# A minibinder against a polymerase nucleotidyl transferase domain

A tyrosine on a target helix marked the middle of this site, with aliphatic side chains on one side and a cluster of aspartates nearby. The target was a bacterial polymerase nucleotidyl transferase domain-containing protein, and the binder was a helical minibinder of 64 residues. All structures and binding effects described here were predicted by a model, and experiments might show otherwise.

Target sequence: MSKVKLQDWISDRIKATPEQIAEYCDRWKITEFALFGSVLRDDFRPDSDIDVLVTFALDRDLTLNSYIKMQEEIEALFKRDVDLVHKQYLKNPFRRHEILKTQQVIYAIRES

Starting binder: SEIERAKAELMREVKRNGIDEEDVKKIIETGDLELLYEIVDKLDGKGKDFKKAMLKYLRALRKQ

Computed backbone of the complex, before any changes:
Amino acid sequence: MSKVKLQDWISDRIKATPEQIAEYCDRWKITEFALFGSVLRDDFRPDSDIDVLVTFALDRDLTLNSYIKMQEEIEALFKRDVDLVHKQYLKNPFRRHEILKTQQVIYAIRES
Amino acid sequence: SEIERAKAELMREVKRNGIDEEDVKKIIETGDLELLYEIVDKLDGKGKDFKKAMLKYLRALRKQ
């Protein structure tokens, strides 16, 4: 299992530790958790949403109800609005390319 | 009421973005998460407010 060290300035913005993110990801069977958008840039504002890209384990059945709960929990953790984007449903090729080019992965699992 | 206000906000975003109301109904009635993602994905990053309004409405419905 691999985890990415979180830079202090990013940790200050999202108000969460790598351990808290890992626990959230384990609970929801998230195999990769990445930040993108303004949270990684100098134009991040106090009222900006945090943009998050998540990948789930293949055997994860995600329902609308569980997605709502995931959103509520991560917003409570980060203490601000979060745009939770599901990588496996991100199919627009331009948007997908730009996000993957600019993302920073902060939690990932390597399966044995 | 909270539900009525949330629905009004959702329908404003539906109209603003030209979203098919039958798709909205299907998401609400069946919990079709894939359809929700398809609509948001087609809006090429402009669908954030619609997604937030939909989730807000669904949260309000589930509190009943």
């Amino acid at each position: 299992m691999s985890k990415v060290k979180l830079q202090d300035w990013i940790s200050d913005r999202i108000k969460a530790t790598p351990e808290q993110i890992a626990e959230y990801c384990d609970r929801w069977k998230i195999t990769e958790f990445a930040l993108f958008g303004s949270v990684l840039r100098d134009d991040f504002r106090p009222d900006s949403d945090i943009d998050v890209l998540v990948t789930f384990a293949l055997d994860r059945d995600l329902t609308l109800n569980s997605y709502i709960k995931m959103q509520e929990e991560i917003e409570a953790l980060f203490k601000r609005d979060v745009d939770l984007v599901h990588k496996q449903y991100l199919k627009n090729p331009f948007r997908r390319h730009e996000i993957l080019k600019t993302q920073q992965v902060i939690y990932a699992i390597r399966e044995s | 009421s909270e539900i009525e206000r949330a629905k009004a906000e959702l329908m404003r975003e539906v109209k603003r973005n030209g979203i098919d109301e039958e798709d909205v109904k299907k998401i609400i009635e069946t919990g079709d998460l894939e359809l929700l993602y398809e609509i948001v994905d087609k809006l090429d990053g402009k669908g954030k407010d619609f997604k937030k309004a939909m989730l807000k409405y669904l949260r309000a419905l589930r509190k009943q």

Binder helices 3 and 4 both met that tyrosine, Tyr67. Below, mutated residues always belong to the binder, and the partners they touched belong to the target.

## 1. Leucine 58 to methionine, arginine 59 to tyrosine

Leu58 rested on the target's Leu64 and Ile68, while Arg59 formed salt bridges with Glu72 and Glu75. The calculation disfavored the mutant. Met58 kept only Leu64, and Tyr59 lay against Ile68. The lost charge pairing was a likely cost, though reduced packing may have contributed.

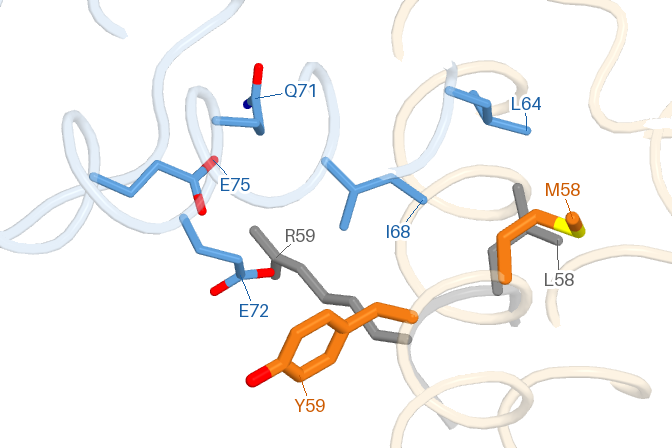
Leucine 58 to methionine and arginine 59 to tyrosine, with old side chains gray, new ones orange, and target residues including Leu64, Ile68 and Glu72 blue. In every panel, a dashed line is a polar contact in that particular model; the discussion ignores those that don't recur across predictions.

## 2. Tyrosine 37 to glutamate, aspartate 41 to glutamate

Tyr37 sat among the target's Tyr67, His86 and Tyr89, and Asp41 hydrogen-bonded to the backbone of Lys91 and Asn92. The calculation was indifferent, so the starting design stayed. Both glutamates paired with Arg95 and the backbone bonds survived, perhaps offsetting the lost contact with Tyr67 and His86.

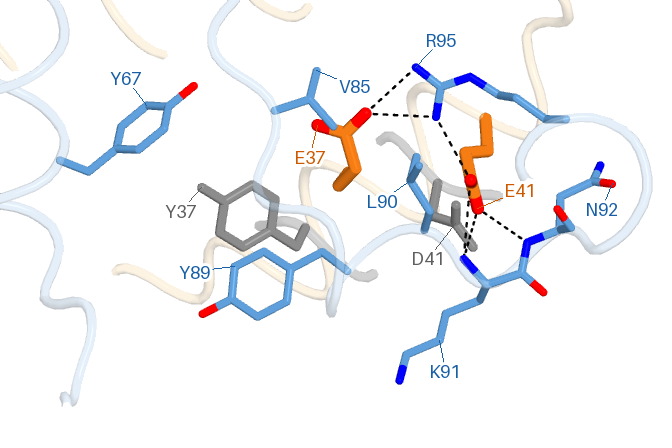
Tyrosine 37 and aspartate 41 to glutamate, near target Tyr89, Asn92 and Arg95.

## 3. Leucine 36 to tyrosine, tyrosine 37 to isoleucine

Leu36 only grazed target Leu64, whereas Tyr37 occupied the aromatic patch. This mutant was neither favored nor disfavored, and was not kept. Ile37 retained His86 and Tyr89 while Tyr36 took over Tyr67, apparently redistributing the same packing.

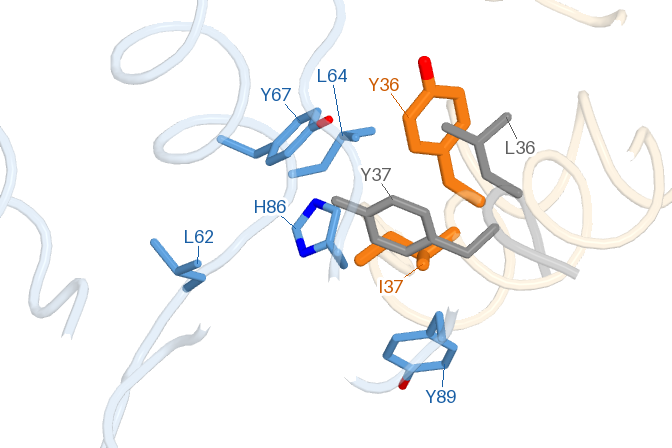
Leucine 36 to tyrosine and tyrosine 37 to isoleucine, beside target Tyr67, His86 and Tyr89.

## 4. Lysine 52 to arginine, arginine 59 to leucine

Lys52 paired with the target's Asp49 and Asp81, and Arg59 with Glu72 and Glu75. The mutations were disfavored by the calculation. Arg52 exchanged Asp49 for Glu75, and Leu59 touched Ile68 and Glu72. Nonpolar contact probably could not replace the charge at position 59.

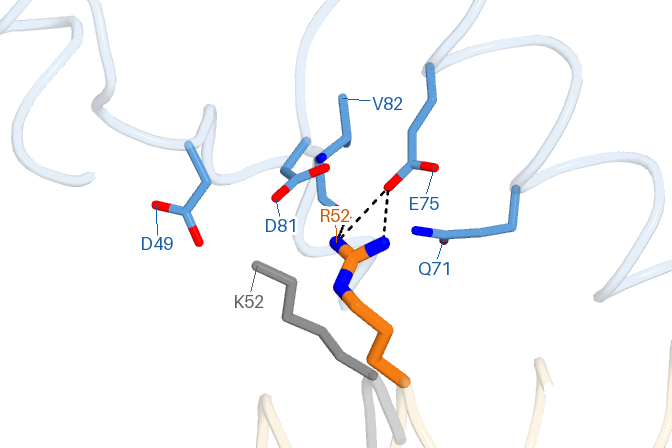
Lysine 52 to arginine, with target Asp49, Glu75 and Asp81.

## 5. Leucine 55 to aspartate, arginine 62 to tyrosine

Leu55 lay against target Tyr67 and Gln71, while Arg62 touched Ile68 and hydrogen-bonded to Asn65. Predicted binding hardly moved, and neither mutation was retained. Asp55 hydrogen-bonded to Tyr67, and Tyr62 met Leu64 and Asn65. These gains may have balanced losses that included binder Lys51's links to Asp83 and Leu84.

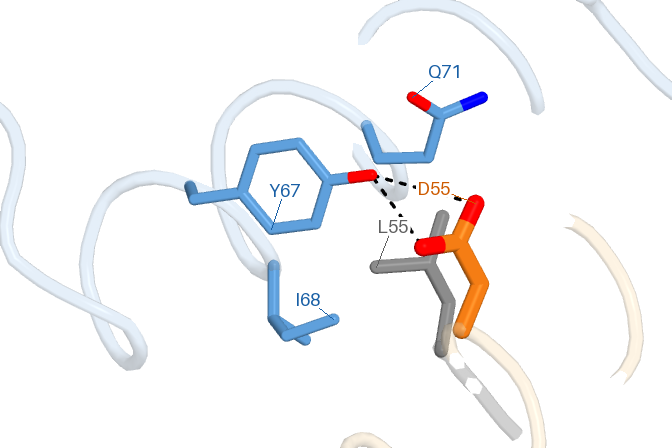
Leucine 55 to aspartate, beside target Tyr67, Ile68 and Gln71.

## 6. Aspartate 44 to methionine, arginine 59 to histidine

Asp44, in a binder loop, hydrogen-bonded to target Asn92, and Arg59 bridged Glu72 and Glu75. The calculation disfavored this pair. Met44 leaned on Asn92, and His59 hydrogen-bonded to Glu72. Histidine is mostly uncharged at neutral pH, which likely made it a poor substitute for arginine.

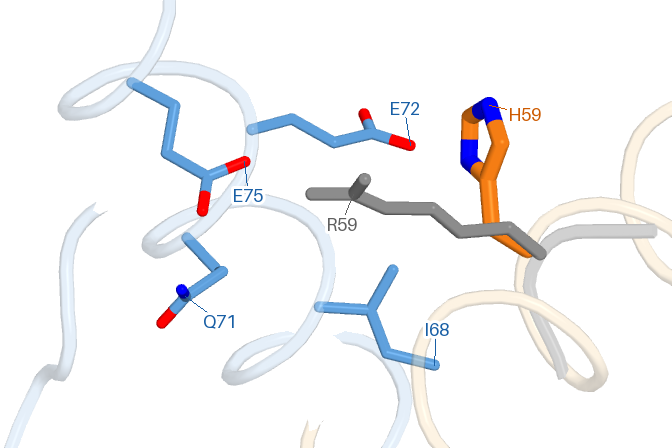
Arginine 59 to histidine, facing target Ile68, Glu72 and Glu75.

## 7. Leucine 33 to asparagine, lysine 48 to glutamine

Leu33 nestled among the target's Leu62, Leu64 and Tyr67, while Lys48 paired with Asp49 and Asp51. The mutant was disfavored. Asn33 bonded to the Leu62 backbone but left Tyr67, and Gln48 merely touched Asp83. Either reduced hydrophobic burial or the missing salt bridges could explain this.

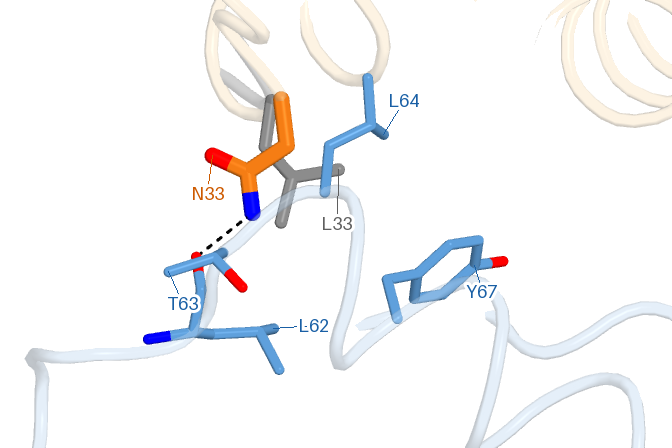
Leucine 33 to asparagine, among target Leu62, Leu64 and Tyr67.

## 8. Leucine 33 to serine, arginine 59 to valine

Leu33 covered the target's hydrophobic patch, and Arg59 reached its helical glutamates. Shortening both was disfavored by the calculation. Ser33 bonded to the Leu62 backbone but lost Tyr67, and Val59 scarcely reached Ile68 or Glu72. Lost packing and lost charge plausibly both mattered.

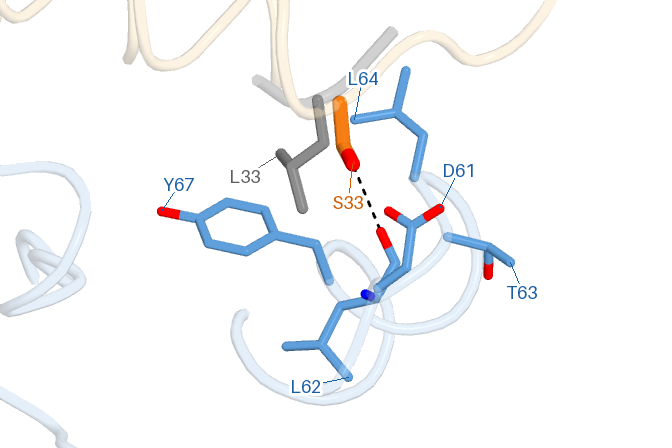
Leucine 33 to serine, near target Leu62, Leu64 and Tyr67.

## 9. Tyrosine 37 to leucine, aspartate 41 to tryptophan

Tyr37 contacted target Tyr67, His86 and Tyr89, and Asp41 held the backbone of Lys91 and Asn92. The calculation favored this mutant, which became the best design so far. Leu37 fitted against Tyr67 and Tyr89, while Trp41 spread over Tyr89, Leu90 and Lys91. Better nonpolar packing may have outweighed the lost hydrogen bonds, but neither mutation was tested alone.

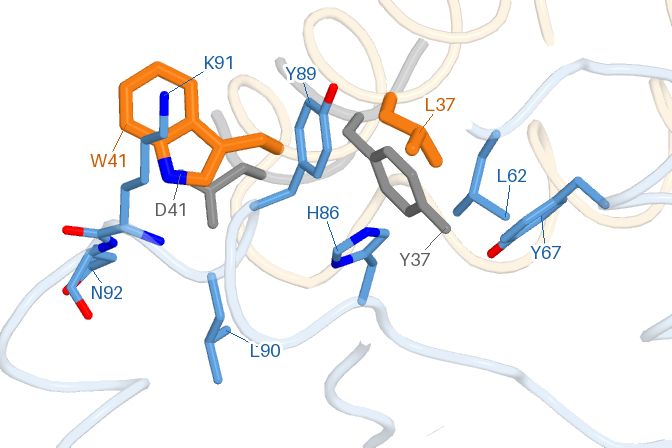
Tyrosine 37 to leucine and aspartate 41 to tryptophan, with target Tyr67, Tyr89, Leu90 and Lys91.

## 10. Aspartate 44 to glycine, lysine 56 to arginine

Asp44 bonded to target Asn92, whereas Lys56 had no lasting partner. The mutant came out level with the best design so far and was set aside. Gly44 just brushed Arg95, and Arg56 remained unengaged, suggesting that the Asn92 bond was dispensable.

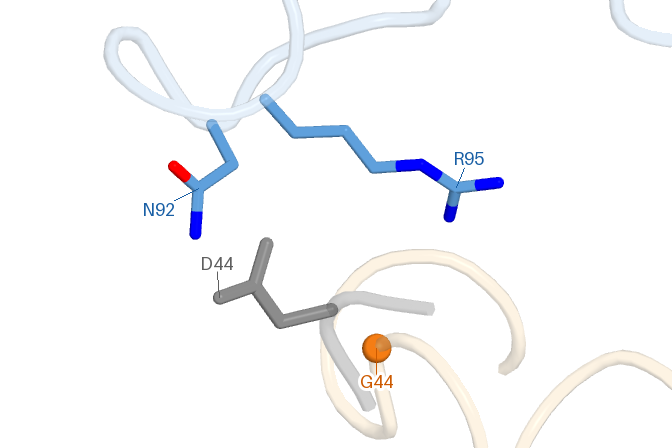
Aspartate 44 to glycine, near target Asn92 and Arg95.

## 11. Leucine 36 to threonine, lysine 48 to glutamine

Leu36 skimmed target Leu64, and Lys48 bridged Asp49 and Asp51. The calculation strongly disfavored the combination. Thr36 made no regular contact, and Gln48 offered a hydrogen bond to Asp83 in place of the salt bridges. Removing a positive charge from this acidic cluster was the likelier cause, although threonine may also have destabilized helix 3.

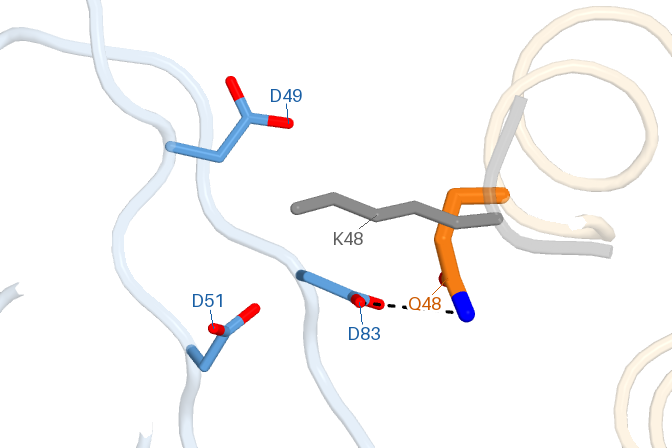
Lysine 48 to glutamine, among target Asp49, Asp51 and Asp83.

## 12. Aspartate 44 to glutamine, arginine 62 to asparagine

Asp44 bonded to target Asn92, and Arg62 rested on Ile68. The calculation showed no real preference, so the best design so far stood. Both new side chains made only glancing contacts, implying that these positions contributed little.

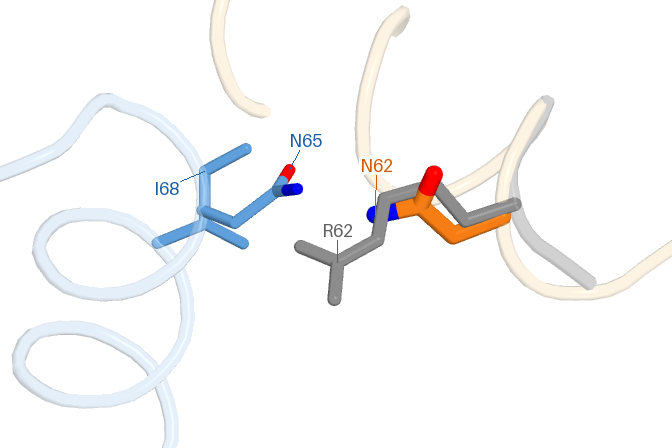
Arginine 62 to asparagine, beside target Asn65 and Ile68.

## 13. Lysine 48 to leucine, arginine 62 to histidine

Lys48 paired with target Asp49 and Asp51, while Arg62 touched Ile68. These mutations were disfavored. His62 gained a hydrogen bond to Asn65, and Leu48 still lay against Asp49 and Asp83. Filling that space without complementing its charge was probably insufficient.

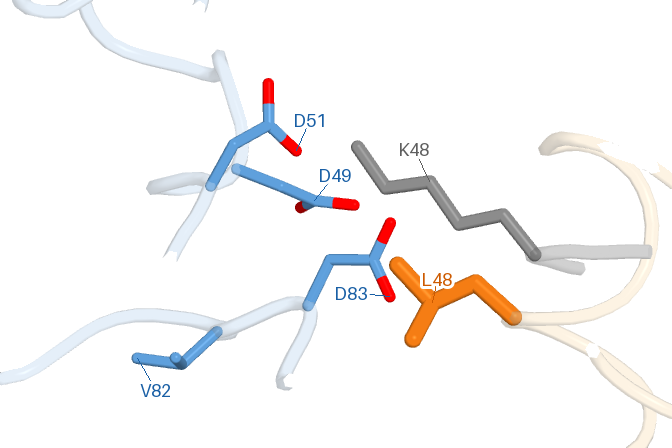
Lysine 48 to leucine, facing target Asp49, Asp51 and Asp83.

## 14. Lysine 52 to arginine, leucine 58 to tryptophan

Lys52 bridged target Asp49 and Asp81, and Leu58 covered Leu64 and Ile68. Enlarging both was disfavored by the calculation. Those contacts survived, and Trp58 added a hydrogen bond to Asn65. Small gains and losses elsewhere offered no clear explanation.

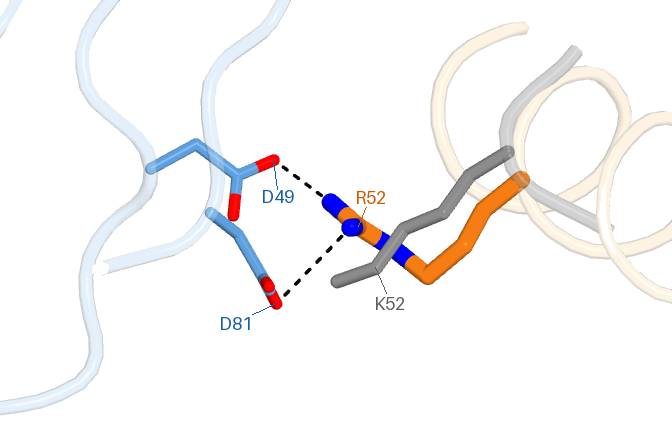
Lysine 52 to arginine, with target Asp49 and Asp81.

## 15. Glutamate 38 to asparagine, tryptophan 41 to aspartate

Glu38 had no consistent partner, while Trp41 lay across target Tyr89, Leu90 and Lys91. Favored by the calculation, this mutant became the best design so far. Asn38 lightly touched Tyr89, and the restored Asp41 regained its bonds to the Lys91 and Asn92 backbone. Those bonds may have worked well alongside binder Leu37, though removing the charge at position 38 could also have helped.

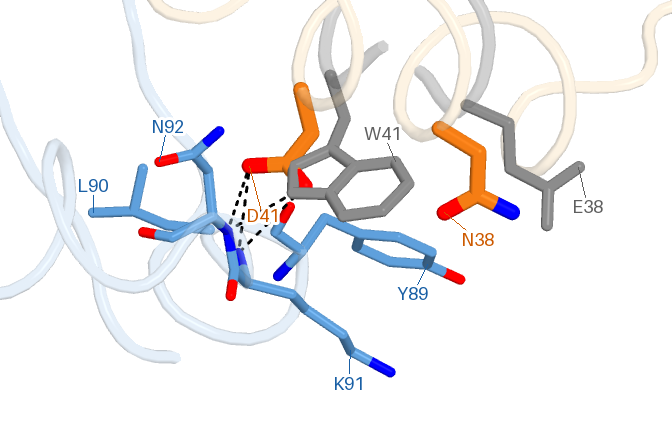
Glutamate 38 to asparagine and tryptophan 41 to aspartate, along target Tyr89, Leu90, Lys91 and Asn92.

## 16. Lysine 15 to arginine, glycine 31 to glutamine

Lys15, in helix 1, did not engage the target, and the loop residue Gly31 hardly reached Leu64. Predicted binding was essentially unchanged, and the mutations were dropped. Arg15 found no partner, while Gln31 settled against Leu64, apparently too peripheral a gain to matter.

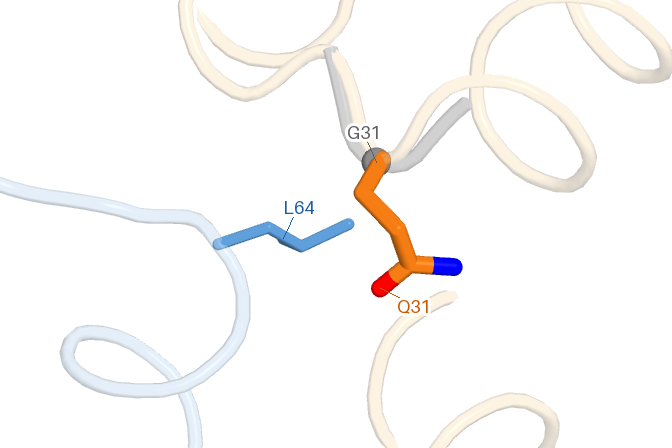
Glycine 31 to glutamine, beside target Leu64.

## 17. Leucine 37 to valine, lysine 51 to arginine

Leu37 now touched target Tyr67, His86 and Tyr89, while Lys51 paired with Asp83 and bonded to the Leu84 backbone. The mutant was heavily disfavored by the calculation. Val37 reached only Tyr89, and Arg51 kept the salt bridge without the backbone bond. Similar losses had been tolerated separately in mutants 2 and 5, so their combination, or a lack of compensating contacts, may have been responsible.

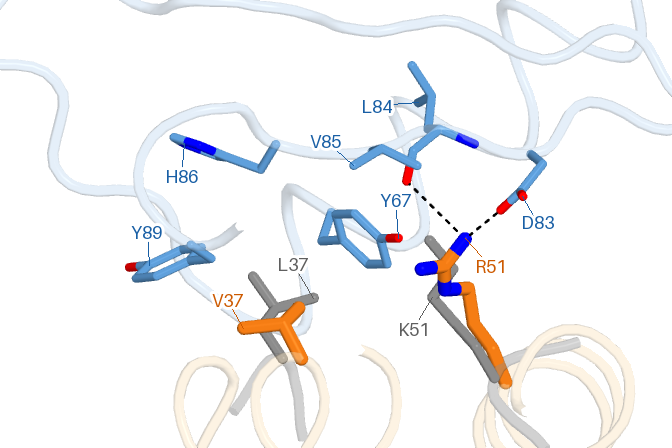
Leucine 37 to valine and lysine 51 to arginine, with target Tyr67, Asp83, Leu84 and Tyr89.

## The final design and the target's preferences

Mutant 15 was the best overall, favored over the start and with a confidently predicted interface. Its net mutations were tyrosine 37 to leucine and glutamate 38 to asparagine.

Final binder: SEIERAKAELMREVKRNGIDEEDVKKIIETGDLELLLNIVDKLDGKGKDFKKAMLKYLRALRKQ

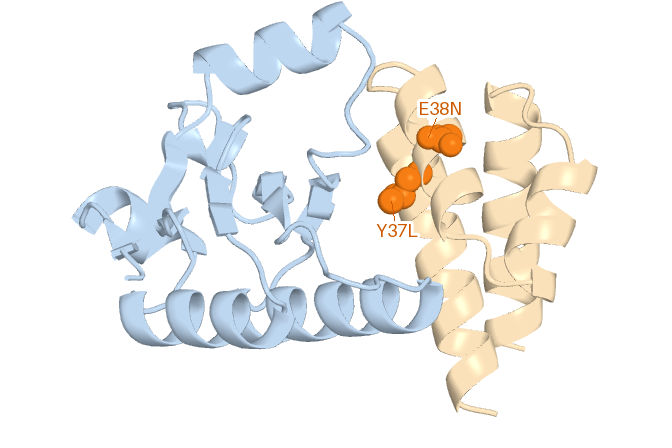
The final complex, with the target pale blue, the binder pale orange, and side chains that differ from the start as orange spheres.

The predictions favored aliphatic packing around target Tyr67, bordered by positive charge. Binder Leu33, Leu55 and Leu58 covered the surface around Leu64, Tyr67 and Ile68, while binder Leu37 met the aromatic patch and Asp41 accepted hydrogen bonds from the neighboring loop backbone. On helix 4, Lys48, Lys51 and Lys52 complemented the target's aspartates, and Arg59 its glutamates. Binder positions 44 and 62 were permissive.

Every mutant that removed the charge at binder position 48 or 59 was disfavored. So were those with a small polar residue at 33, a replacement for Leu58, or arginine at 51 or 52. Because the mutations came in pairs, these cautions remained inferences, best supported for keeping Lys48 and Arg59 against the acidic surface.